The surface that the binder covers lies on one side of NrdH-redoxin from Gracilibacillus, where helices and a loop rich in acidic side chains border a small greasy patch on the strands. NrdH-redoxins are small proteins that pass electrons to ribonucleotide reductase. The binder is a nanobody, a single antibody domain that reaches its target mainly through three loops, CDR1, CDR2 and CDR3. Structures and outcomes alike are computed here, not measured.

Target, NrdH-redoxin (possibly one domain of it): MRKQHVIVYISDDCEACDHLVEFLRNHKVNFTLKNTSEDKVFLKELQQKNIYVTPAVLIGDSHKILGFDKEKLRRILGF

Starting nanobody: QVQLVESGGGLVQPGRSLRLSCAASGYTFSSSLVAWYRQAPGKQRELVASIFRSGSTNYADSVKGRFTISRDNGKNTVYLQMNSLKPEDTAVYYCNVNLYDYWGQGTQVTVSS

Folding the sequences together gives this model.
């Protein structure tokens, strides 16, 4: 099975971001973390994809998950 | 600059207790989830316990009932109380600030008779 690339965008003082990141780590998902509050480039990346909320999860080239959506994450990542 | 310093590790016999501390400078623990991870030789780093900004806690199944995470905001310190230690708990224990991906250098815990 080909490993999917997972990118997670977060911001400071975001409890939903904390829940999401812990959920992914607990399920052993490898992901790249991009904090929009620490580097404005990451905010620009989201805006270019028409995403205006954090947390946001990009999986491969085809899935964009807005907010912390456990059920969608389980379906797409297969756990 | 943010620094996280773990302490309290050591060599102990099975069944004994240790308390780990994580002290922060340049960062206030009340602003993000703080977690303890551990890594045994040849294994992936794994989540042990976490404490949210709200005070809610989460634990790995392998440590539930034996370990307790707590936070003292007045001392800017997070603790991991480890009771009923087993050889399987042998690892380097790391403190992590979840949203900023800050990590300490770790403290060794060895449980051996």
């Amino acid at each position: 099975m080909r490993k999917q690339h997972v990118i997670v965008y977060i911001s400071d003082d975001c409890e939903a971001c904390d829940h999401l990141v812990e959920f992914l780590r607990n399920h052993k998902v490898n992901f790249t973390l991009k904090n929009t509050s620490e580097d404005k480039v990451f905010l620009k990346e989201l805006q270019q994809k028409n995403i205006y909320v954090t947390p946001a999860v990009l999986i491969g080239d085809s899935h964009k998950i807005l907010g912390f959506d456990k059920e969608k994450l389980r379906r797409i990542l297969g756990f | 600059q943010v620094q996280l310093v773990e302490s309290g590790g050591g060599l102990v016999q099975p069944g004994r207790s240790l308390r780990l501390s994580c002290a922060a400078s340049g960062y206030t623990f009340s602003s993000s989830l703080v977690a303890w991870y551990r890594q045994a030789p040849g294994k992936q780093r794994e989540l042990v316990a976490s404490i949210f900004r709200s005070g809610s806690t989460n634990y790995a199944d392998s440590v539930k009932g034996r370990f307790t995470i707590s936070r003292d905001n007045g001392k800017n310190t997070v603790y991991l109380q480890m009771n009923s230690l087993k050889p399987e708990d042998t690892a380097v224990y790391y403190c992590n600030v979840n949203l900023y991906d800050y990590w300490g250098q770790g403290t060794q815990v060895t449980v051996s008779s």

Residues are numbered sequentially along each chain. On the target, the surface includes Glu15, Cys17, Asp18, His19, Val21, Glu22, Arg25 and Asn26 in helices, Ser11, Asp12, Cys14 and Phe31 in loops, and Ile10, Leu33 and Asn35 in strands. Acidic groups dominate, with Arg25 as a positive exception. The starting nanobody has no placement on this surface that the model trusts. It serves as the first parent sequence, and each step edits the parent sequence of the moment.

## Step 1: positions 53 and 99

What follows from aspartate in place of Arg53 in CDR2, together with tyrosine in place of Leu99 in CDR3?

Prediction: the edited binder ranks lower, so the parent sequence stays. Neither version has a trusted placement, so contacts cannot explain the drop. Swapping a positive side chain for a negative one may suit an acidic surface poorly, but the two edits come together and their effects cannot be separated.

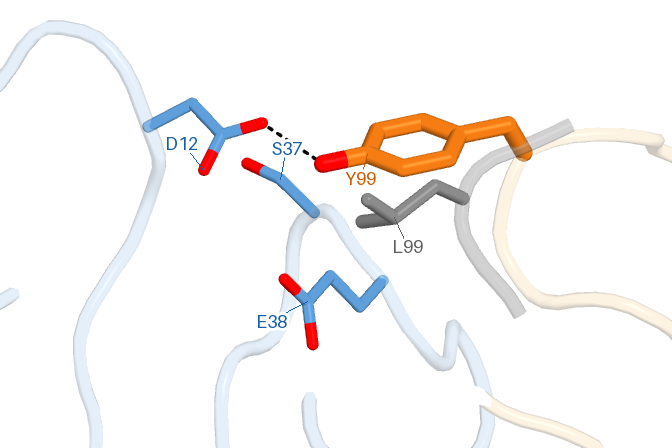
Close-up of tyrosine in place of Leu99, with the old side chain in gray, the new one in orange and the target's Asp12, Ser37 and Glu38 in blue; the old binder is laid onto the new pose. The close-ups each come from a single predicted structure, whose polar contacts are dashed; a bond that most other predictions lack is treated as absent in the text.

## Step 2: position 33

How does the binder respond to phenylalanine in place of Leu33 in CDR1?

Prediction: this is expected to be a weaker binder, and the parent sequence is kept. The edit exchanges one greasy side chain for a larger, aromatic one. The model is unsure of the placement both before and after, so the contacts offer no reason.

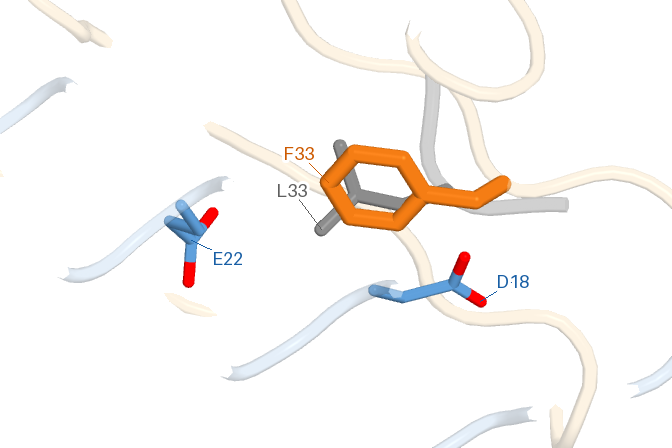
Close-up of phenylalanine in place of Leu33, with the target's Asp18 and Glu22.

## Step 3: position 58

Does tyrosine in place of Asn58, in CDR2, help or hurt?

Prediction: the edit is predicted to destabilize the complex, and the parent sequence does not change. Tyrosine is bulkier than asparagine and adds an aromatic ring, but with no dependable placement for either version, the cause stays open.

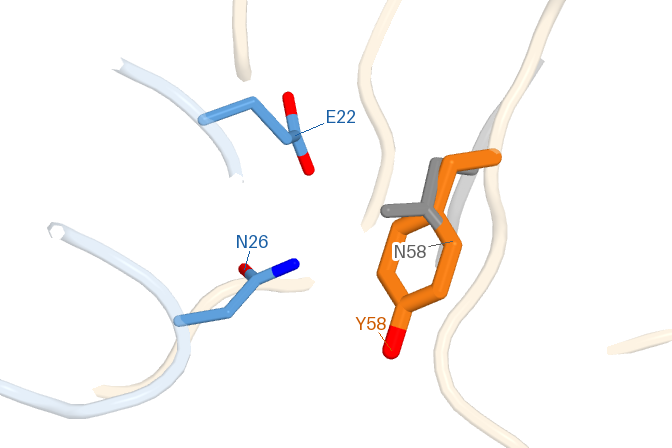
Close-up of tyrosine in place of Asn58, with the target's Glu22 and Asn26.

## Step 4: positions 33 and 52

What if two positive charges arrive at once, as lysine in place of Leu33 in CDR1 and arginine in place of Phe52 in CDR2?

Prediction: the pair is less likely to bind, by the model, and the parent sequence remains. Positive charge might seem a natural match for an acidic surface, yet the model finds no reliable placement here either. The contacts leave the result unexplained, and neither edit can be singled out.

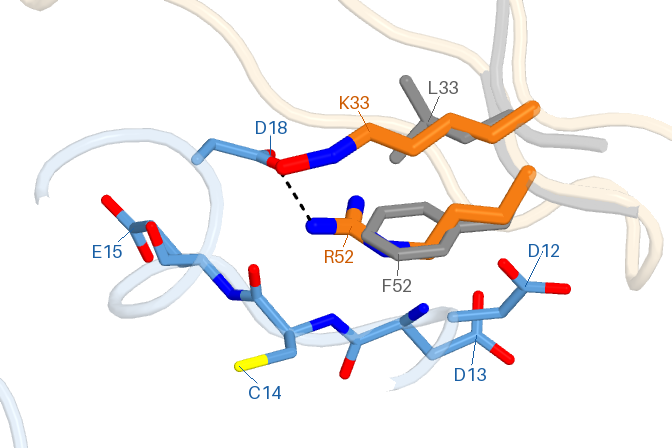
Close-up of arginine in place of Phe52 and lysine in place of Leu33, with the target's Asp12, Asp13, Cys14, Glu15 and Asp18; the old binder is laid onto the new pose.

## Step 5: position 98

What does leucine in place of Asn98, in CDR3, do?

Prediction: the modelled interface improves greatly, and the edited binder becomes the parent sequence. Where the model had no trusted placement, it now has one. Leu98 rests against the target's Glu22 and Arg25, and its backbone hydrogen-bonds to Arg25. A likely reason is that greasy leucine suits the carbon-rich stretches of those two long side chains better than polar asparagine does.

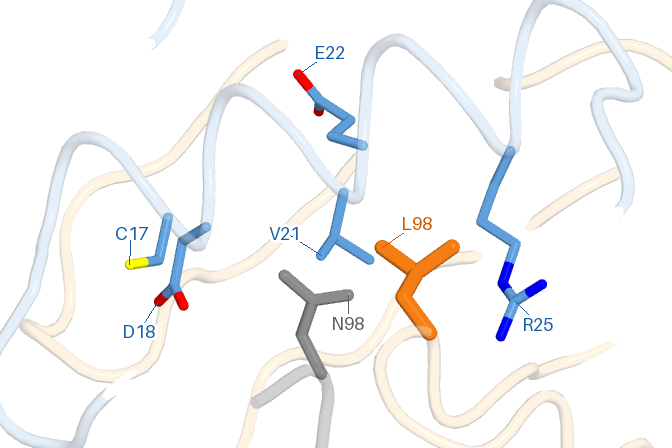
Close-up of leucine in place of Asn98, with the target's Cys17, Asp18, Val21, Glu22 and Arg25.

## Step 6: positions 33 and 100

With Leu98 in place, what comes of tryptophan in place of Leu33 in CDR1 and lysine in place of Tyr100 in CDR3?

Prediction: the double edit ranks far lower, and the parent sequence holds. In the parent, the binder's Leu33 lies against the target's Asp18 and Val21, while Tyr100 touches the target's Leu33 and hydrogen-bonds to Glu38. After the edits the model no longer trusts any placement. Lysine lacks tyrosine's aromatic ring, which may matter beside a greasy leucine, but the tryptophan could be equally to blame.

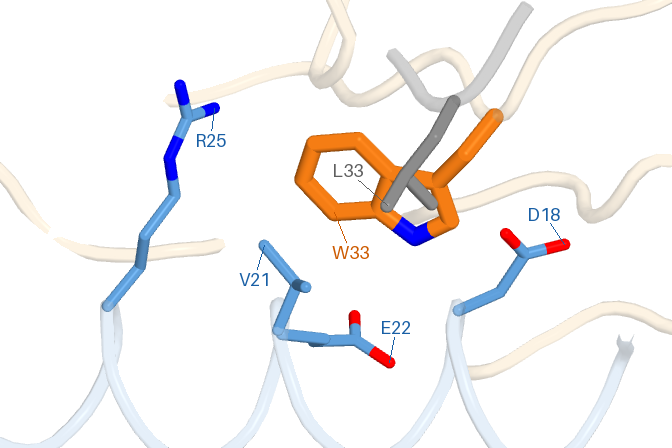
Close-up of tryptophan in place of Leu33, with the target's Asp18, Val21, Glu22 and Arg25.

## Step 7: positions 53 and 99

Can the binder accept isoleucine in place of Arg53 in CDR2 and valine in place of Leu99 in CDR3?

Prediction: this is expected to be a much weaker binder, and the parent sequence stands. Arg53 forms salt bridges with the target's Asp12 and Asp18, and its side chain also hydrogen-bonds to the backbone of Ser11. Leu99 sits against Ile10, Val21 and Leu33 of the target. With both edits, the trusted placement is gone. Isoleucine has no charge and valine is smaller than leucine, but the pair does not show which change matters.

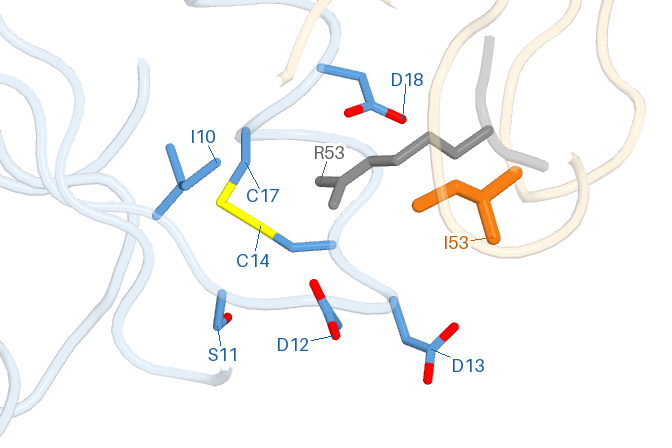
Close-up of isoleucine in place of Arg53, with the target's Ile10, Ser11, Asp12, Asp13, Cys14, Cys17 and Asp18.

## Step 8: position 50

What is the effect of glutamine in place of Ser50, in CDR2?

Prediction: the edit is predicted to destabilize the complex severely, so the parent sequence is unchanged. Ser50 hydrogen-bonds to the target's Glu22, and with glutamine the model loses its hold on the placement. Glutamine can also hydrogen-bond, so the likelier problem is its size.

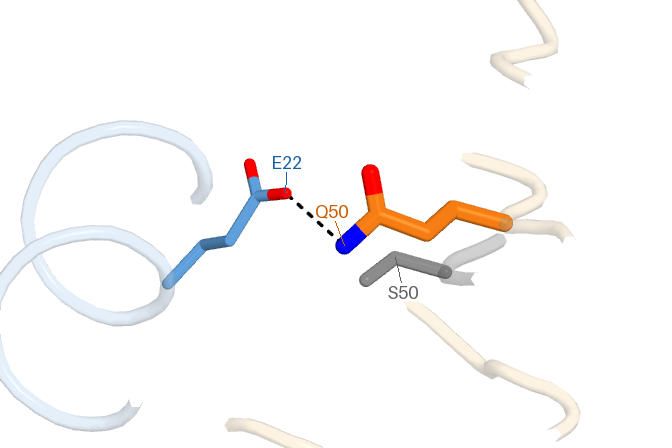
Close-up of glutamine in place of Ser50, with the target's Glu22.

## Step 9: position 50

And proline in place of the same Ser50?

Prediction: the edited binder is far less likely to bind, by the model, and the parent sequence carries on. Proline's side chain cannot make the hydrogen bond that serine makes to the target's Glu22, and it is also larger. Either could plausibly contribute to the loss of a trusted placement.

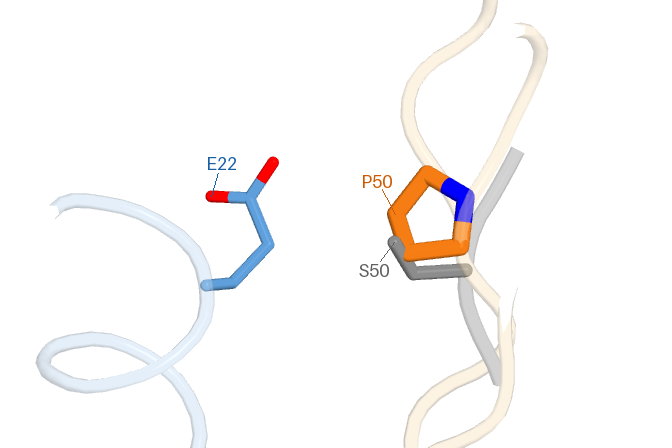
Close-up of proline in place of Ser50, with the target's Glu22.

## Step 10: position 98

Would a larger greasy side chain serve at position 98, with tryptophan in place of Leu98 in CDR3?

Prediction: the modelled interface deteriorates badly, and the parent sequence keeps its leucine. Leu98 lies along the target's Glu22 and Arg25, with a backbone hydrogen bond to Arg25. None of this survives in a placement the model trusts. Tryptophan is greasy too, so its bulk is the probable difficulty.

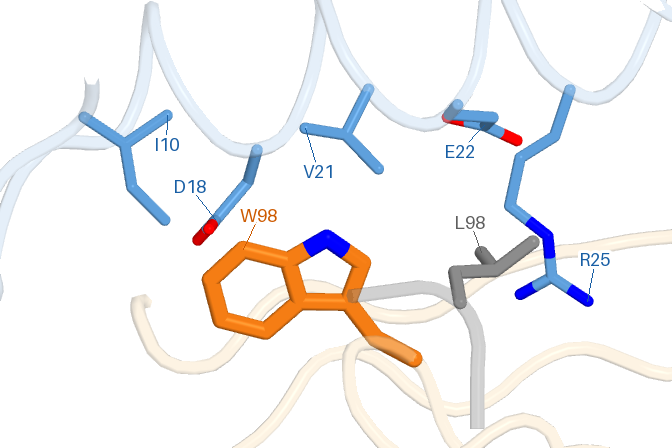
Close-up of tryptophan in place of Leu98, with the target's Ile10, Asp18, Val21, Glu22 and Arg25.

## Step 11: positions 33 and 100

How does the binder fare with methionine in place of Leu33 in CDR1 and threonine in place of Tyr100 in CDR3?

Prediction: it ranks far lower, and the parent sequence persists. The parent's Leu33 touches the target's Asp18 and Val21, and its Tyr100 meets the target's Leu33 and Glu38. The edited version has no dependable placement. Methionine is a fairly mild exchange for leucine, whereas threonine gives up a whole aromatic ring, which may be the greater loss. The paired result cannot confirm that.

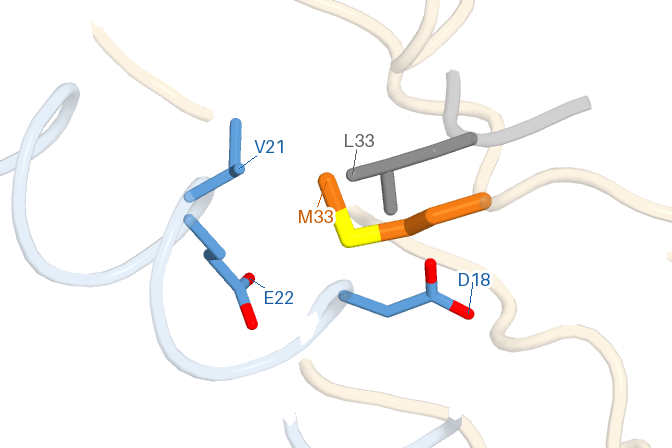
Close-up of methionine in place of Leu33, with the target's Asp18, Val21 and Glu22.

## Step 12: positions 52 and 99

What happens with arginine in place of Phe52 in CDR2 and threonine in place of Leu99 in CDR3?

Prediction: a much weaker binder is expected, and the parent sequence stays put. Phe52 lies against the target's Asp18, His19 and Glu22, and Leu99 against Ile10, Val21 and Leu33. Arginine's charge could in principle attract the acidic neighbours, yet no trusted placement results. Threonine, small and partly polar, probably fills the greasy patch poorly, though the edits are not separated.

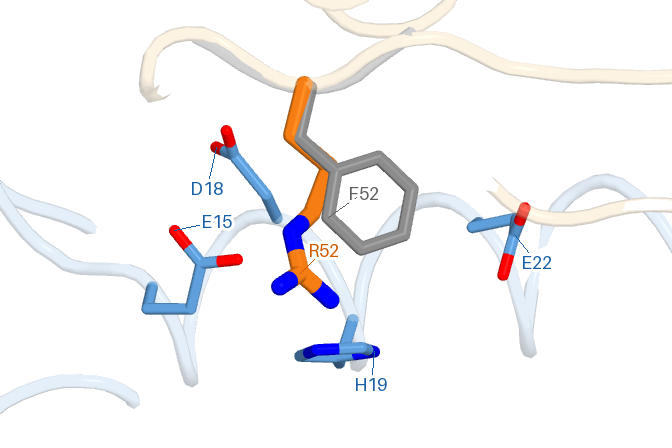
Close-up of arginine in place of Phe52, with the target's Glu15, Asp18, His19 and Glu22; the variant is laid onto the earlier design's pose.

## Step 13: positions 52 and 99

What do two tyrosines do, one in place of Phe52 in CDR2 and one in place of Leu99 in CDR3?

Prediction: the pair is predicted to stabilize the complex, and the edited binder becomes the parent sequence. Tyr52 keeps phenylalanine's contacts and adds hydrogen bonds to the target's His19 and Glu22. Tyr99 still covers Ile10, Val21 and Leu33, now also touches Asp18, and hydrogen-bonds to Asp18 and to the backbone of Cys17 and Asp18. The binder's Asp101 gains a salt bridge with Arg25, while Asn58 and Tyr100 lose hydrogen bonds to Glu22 and Glu38. Tyrosine plausibly suits this mixed surface by joining a ring to a polar hydroxyl, but the gain belongs to the pair.

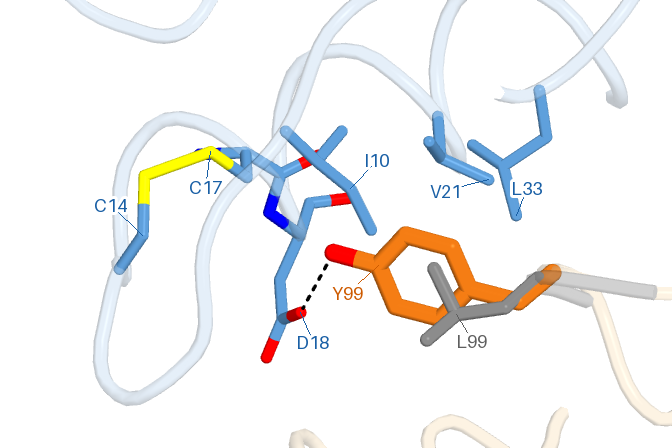
Close-up of tyrosine in place of Leu99, with the target's Ile10, Cys14, Cys17, Asp18, Val21 and Leu33.

## Step 14: position 50

Does glutamine in place of Ser50 behave differently now that the two tyrosines are present?

Prediction: it does not; the edited binder again ranks far lower, and the parent sequence retains Ser50. The serine's hydrogen bond to the target's Glu22 is lost along with the trusted placement. As before, glutamine's extra size is the likely reason.

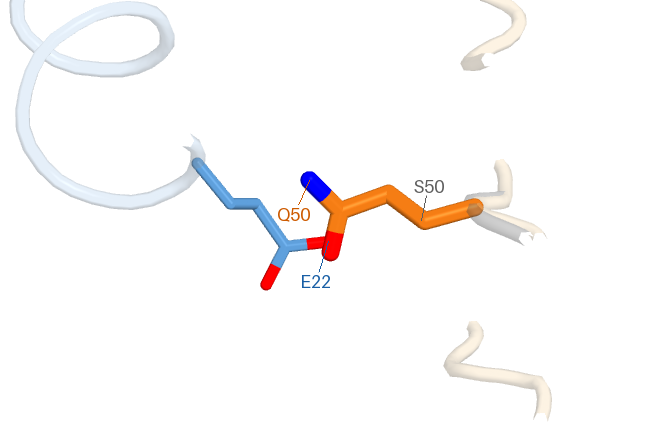
Close-up of glutamine in place of Ser50, with the target's Glu22; the variant is laid onto the earlier design's pose.

## Step 15: position 53

What if Arg53, in CDR2, gives way to phenylalanine on its own?

Prediction: the edited binder is about as likely to bind as before, by the model, and the parent sequence is retained. The side chain's salt bridge with the target's Asp18 and its hydrogen bonds to the backbone of Ser11 and Cys14 disappear. Phe53 instead touches Asp13 and keeps the backbone hydrogen bond to Asp18. Elsewhere, Tyr100 regains a hydrogen bond to Glu38, while Asp101 loses its salt bridge with Arg25. Gains and losses may roughly cancel.

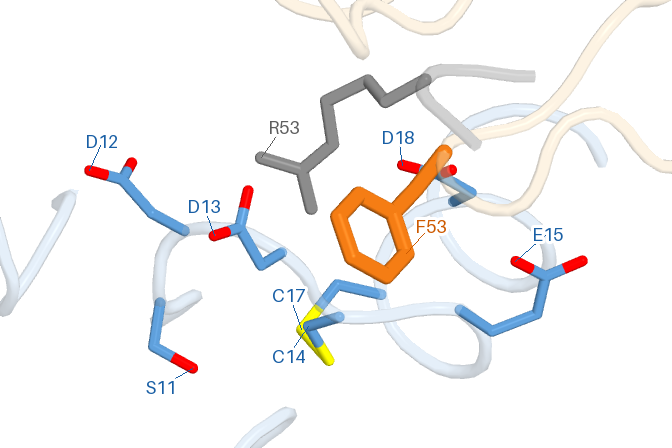
Close-up of phenylalanine in place of Arg53, with the target's Ser11, Asp12, Asp13, Cys14, Glu15, Cys17 and Asp18.

## Step 16: positions 53 and 99

How does the binder take lysine in place of Arg53 in CDR2 and threonine in place of Tyr99 in CDR3?

Prediction: the modelled interface deteriorates greatly, and the parent sequence endures. Lys53 keeps the salt bridge with the target's Asp18 but loses the hydrogen bonds to the backbone of Ser11 and Cys14. Thr99 keeps only its backbone hydrogen bond to Arg25; the contacts with Ile10, Asp18, Val21 and Leu33 vanish. Threonine is probably too small to replace the ring, though the lysine may share the blame.

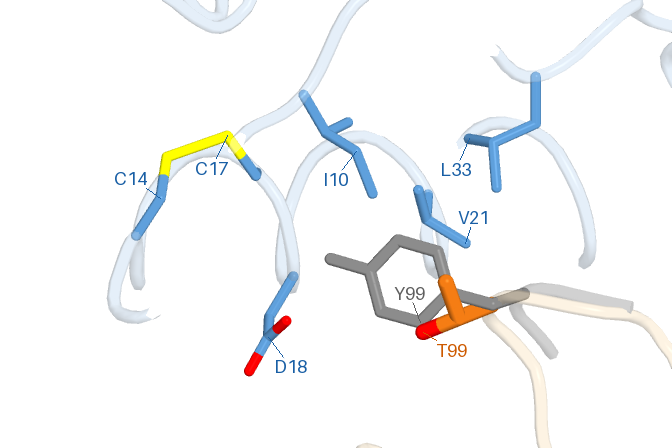
Close-up of threonine in place of Tyr99, with the target's Ile10, Cys14, Cys17, Asp18, Val21 and Leu33.

## Step 17: positions 29 and 33

Within CDR1, what do leucine in place of Phe29 and proline in place of Leu33 bring?

Prediction: the edited binder ranks higher and becomes the parent sequence. The contacts do not explain why. Position 29 has no lasting contact with the target before or after. Pro33 still touches Asp18 but no longer Val21, and Tyr99 loses its contact with Asp18 and its hydrogen bonds to the backbone of Cys17 and Asp18. The improvement belongs to the two edits jointly.

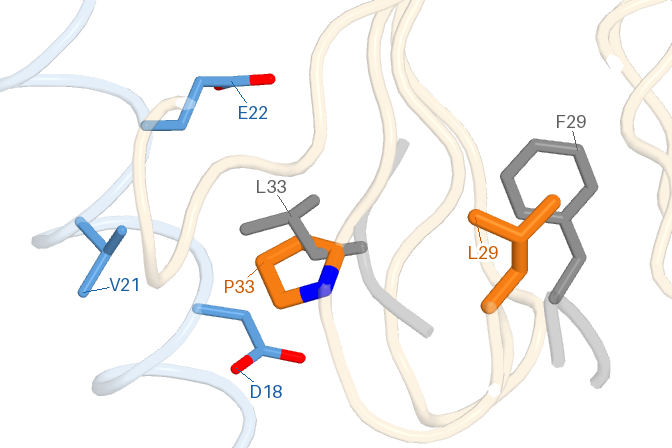
Close-up of proline in place of Leu33 and leucine in place of Phe29, with the target's Asp18, Val21 and Glu22.

## Step 18: positions 53 and 98

What follows from asparagine in place of Arg53 in CDR2 and valine in place of Leu98 in CDR3?

Prediction: this is expected to be a far weaker binder, and the parent sequence is kept. Asn53 retains one hydrogen bond to the target's Asp18, where arginine also has salt bridges with Asp12 and Asp18. Val98 touches Val21 and Glu22 but no longer lies against Arg25, although its backbone hydrogen bond there remains. Valine's shorter side chain may reach less far, but the edits cannot be told apart.

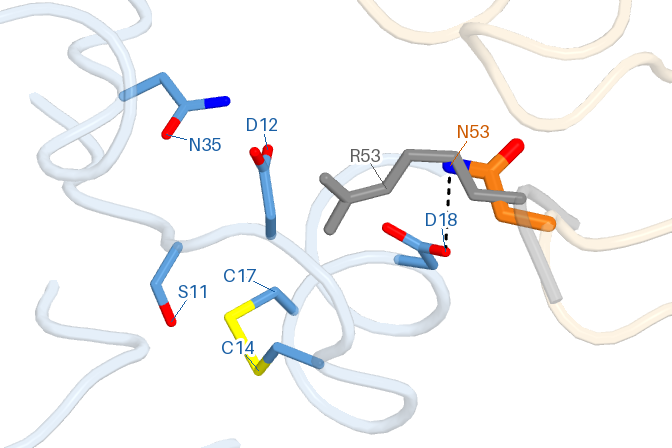
Close-up of asparagine in place of Arg53, with the target's Ser11, Asp12, Cys14, Cys17, Asp18 and Asn35.

## What this target wants from a binder

The best design overall is the one from step 17, predicted to bind far better than the starting nanobody.

Final nanobody: QVQLVESGGGLVQPGRSLRLSCAASGYTLSSSPVAWYRQAPGKQRELVASIYRSGSTNYADSVKGRFTISRDNGKNTVYLQMNSLKPEDTAVYYCNVLYYDYWGQGTQVTVSS

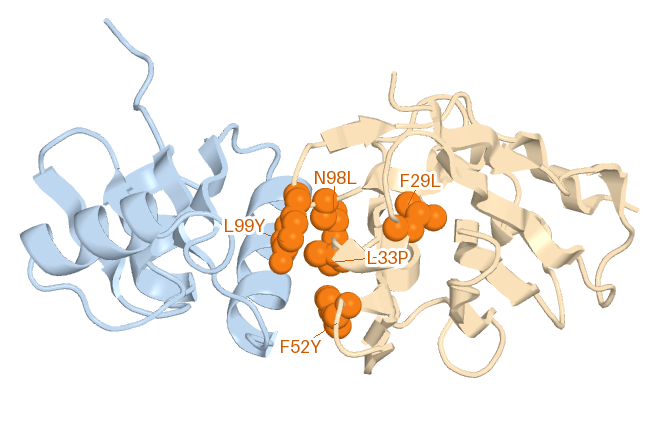
The whole final complex, with the target in pale blue, the binder in pale orange and the side chains that differ from the start as orange spheres.

The predictions favor a binder that reaches this surface mainly through CDR2 and CDR3. Position 98 wants a mid-sized greasy side chain: leucine brings the first trusted placement, tryptophan undoes it, and valine fails in company with another edit. Position 50 wants something as small as serine that can hydrogen-bond to the target's Glu22; glutamine, tried twice, and proline are both to be avoided.

Positions 52 and 99 favor tyrosine, at least as a pair. Tyr52 answers Asp18, His19 and Glu22, while Tyr99 covers the greasy patch of Ile10, Val21 and Leu33. Arginine at 52, and valine or threonine at 99, appear only in losing pairs, so the case against each is suggestive.

Arg53 makes many contacts with the acidic loop and helix, yet phenylalanine alone does about as well there. A positive charge at 53 therefore looks useful but not essential. Tyr100 touches the target's Leu33, and its replacements by lysine and threonine fail only alongside edits at position 33. Position 33 accepts proline together with Leu29, for reasons the contacts do not show.

The broad lesson is that charge matching alone is a poor guide to this acidic surface. The predictions favor tyrosines that combine a ring with a hydroxyl, a well-sized leucine, and a small serine where space seems short.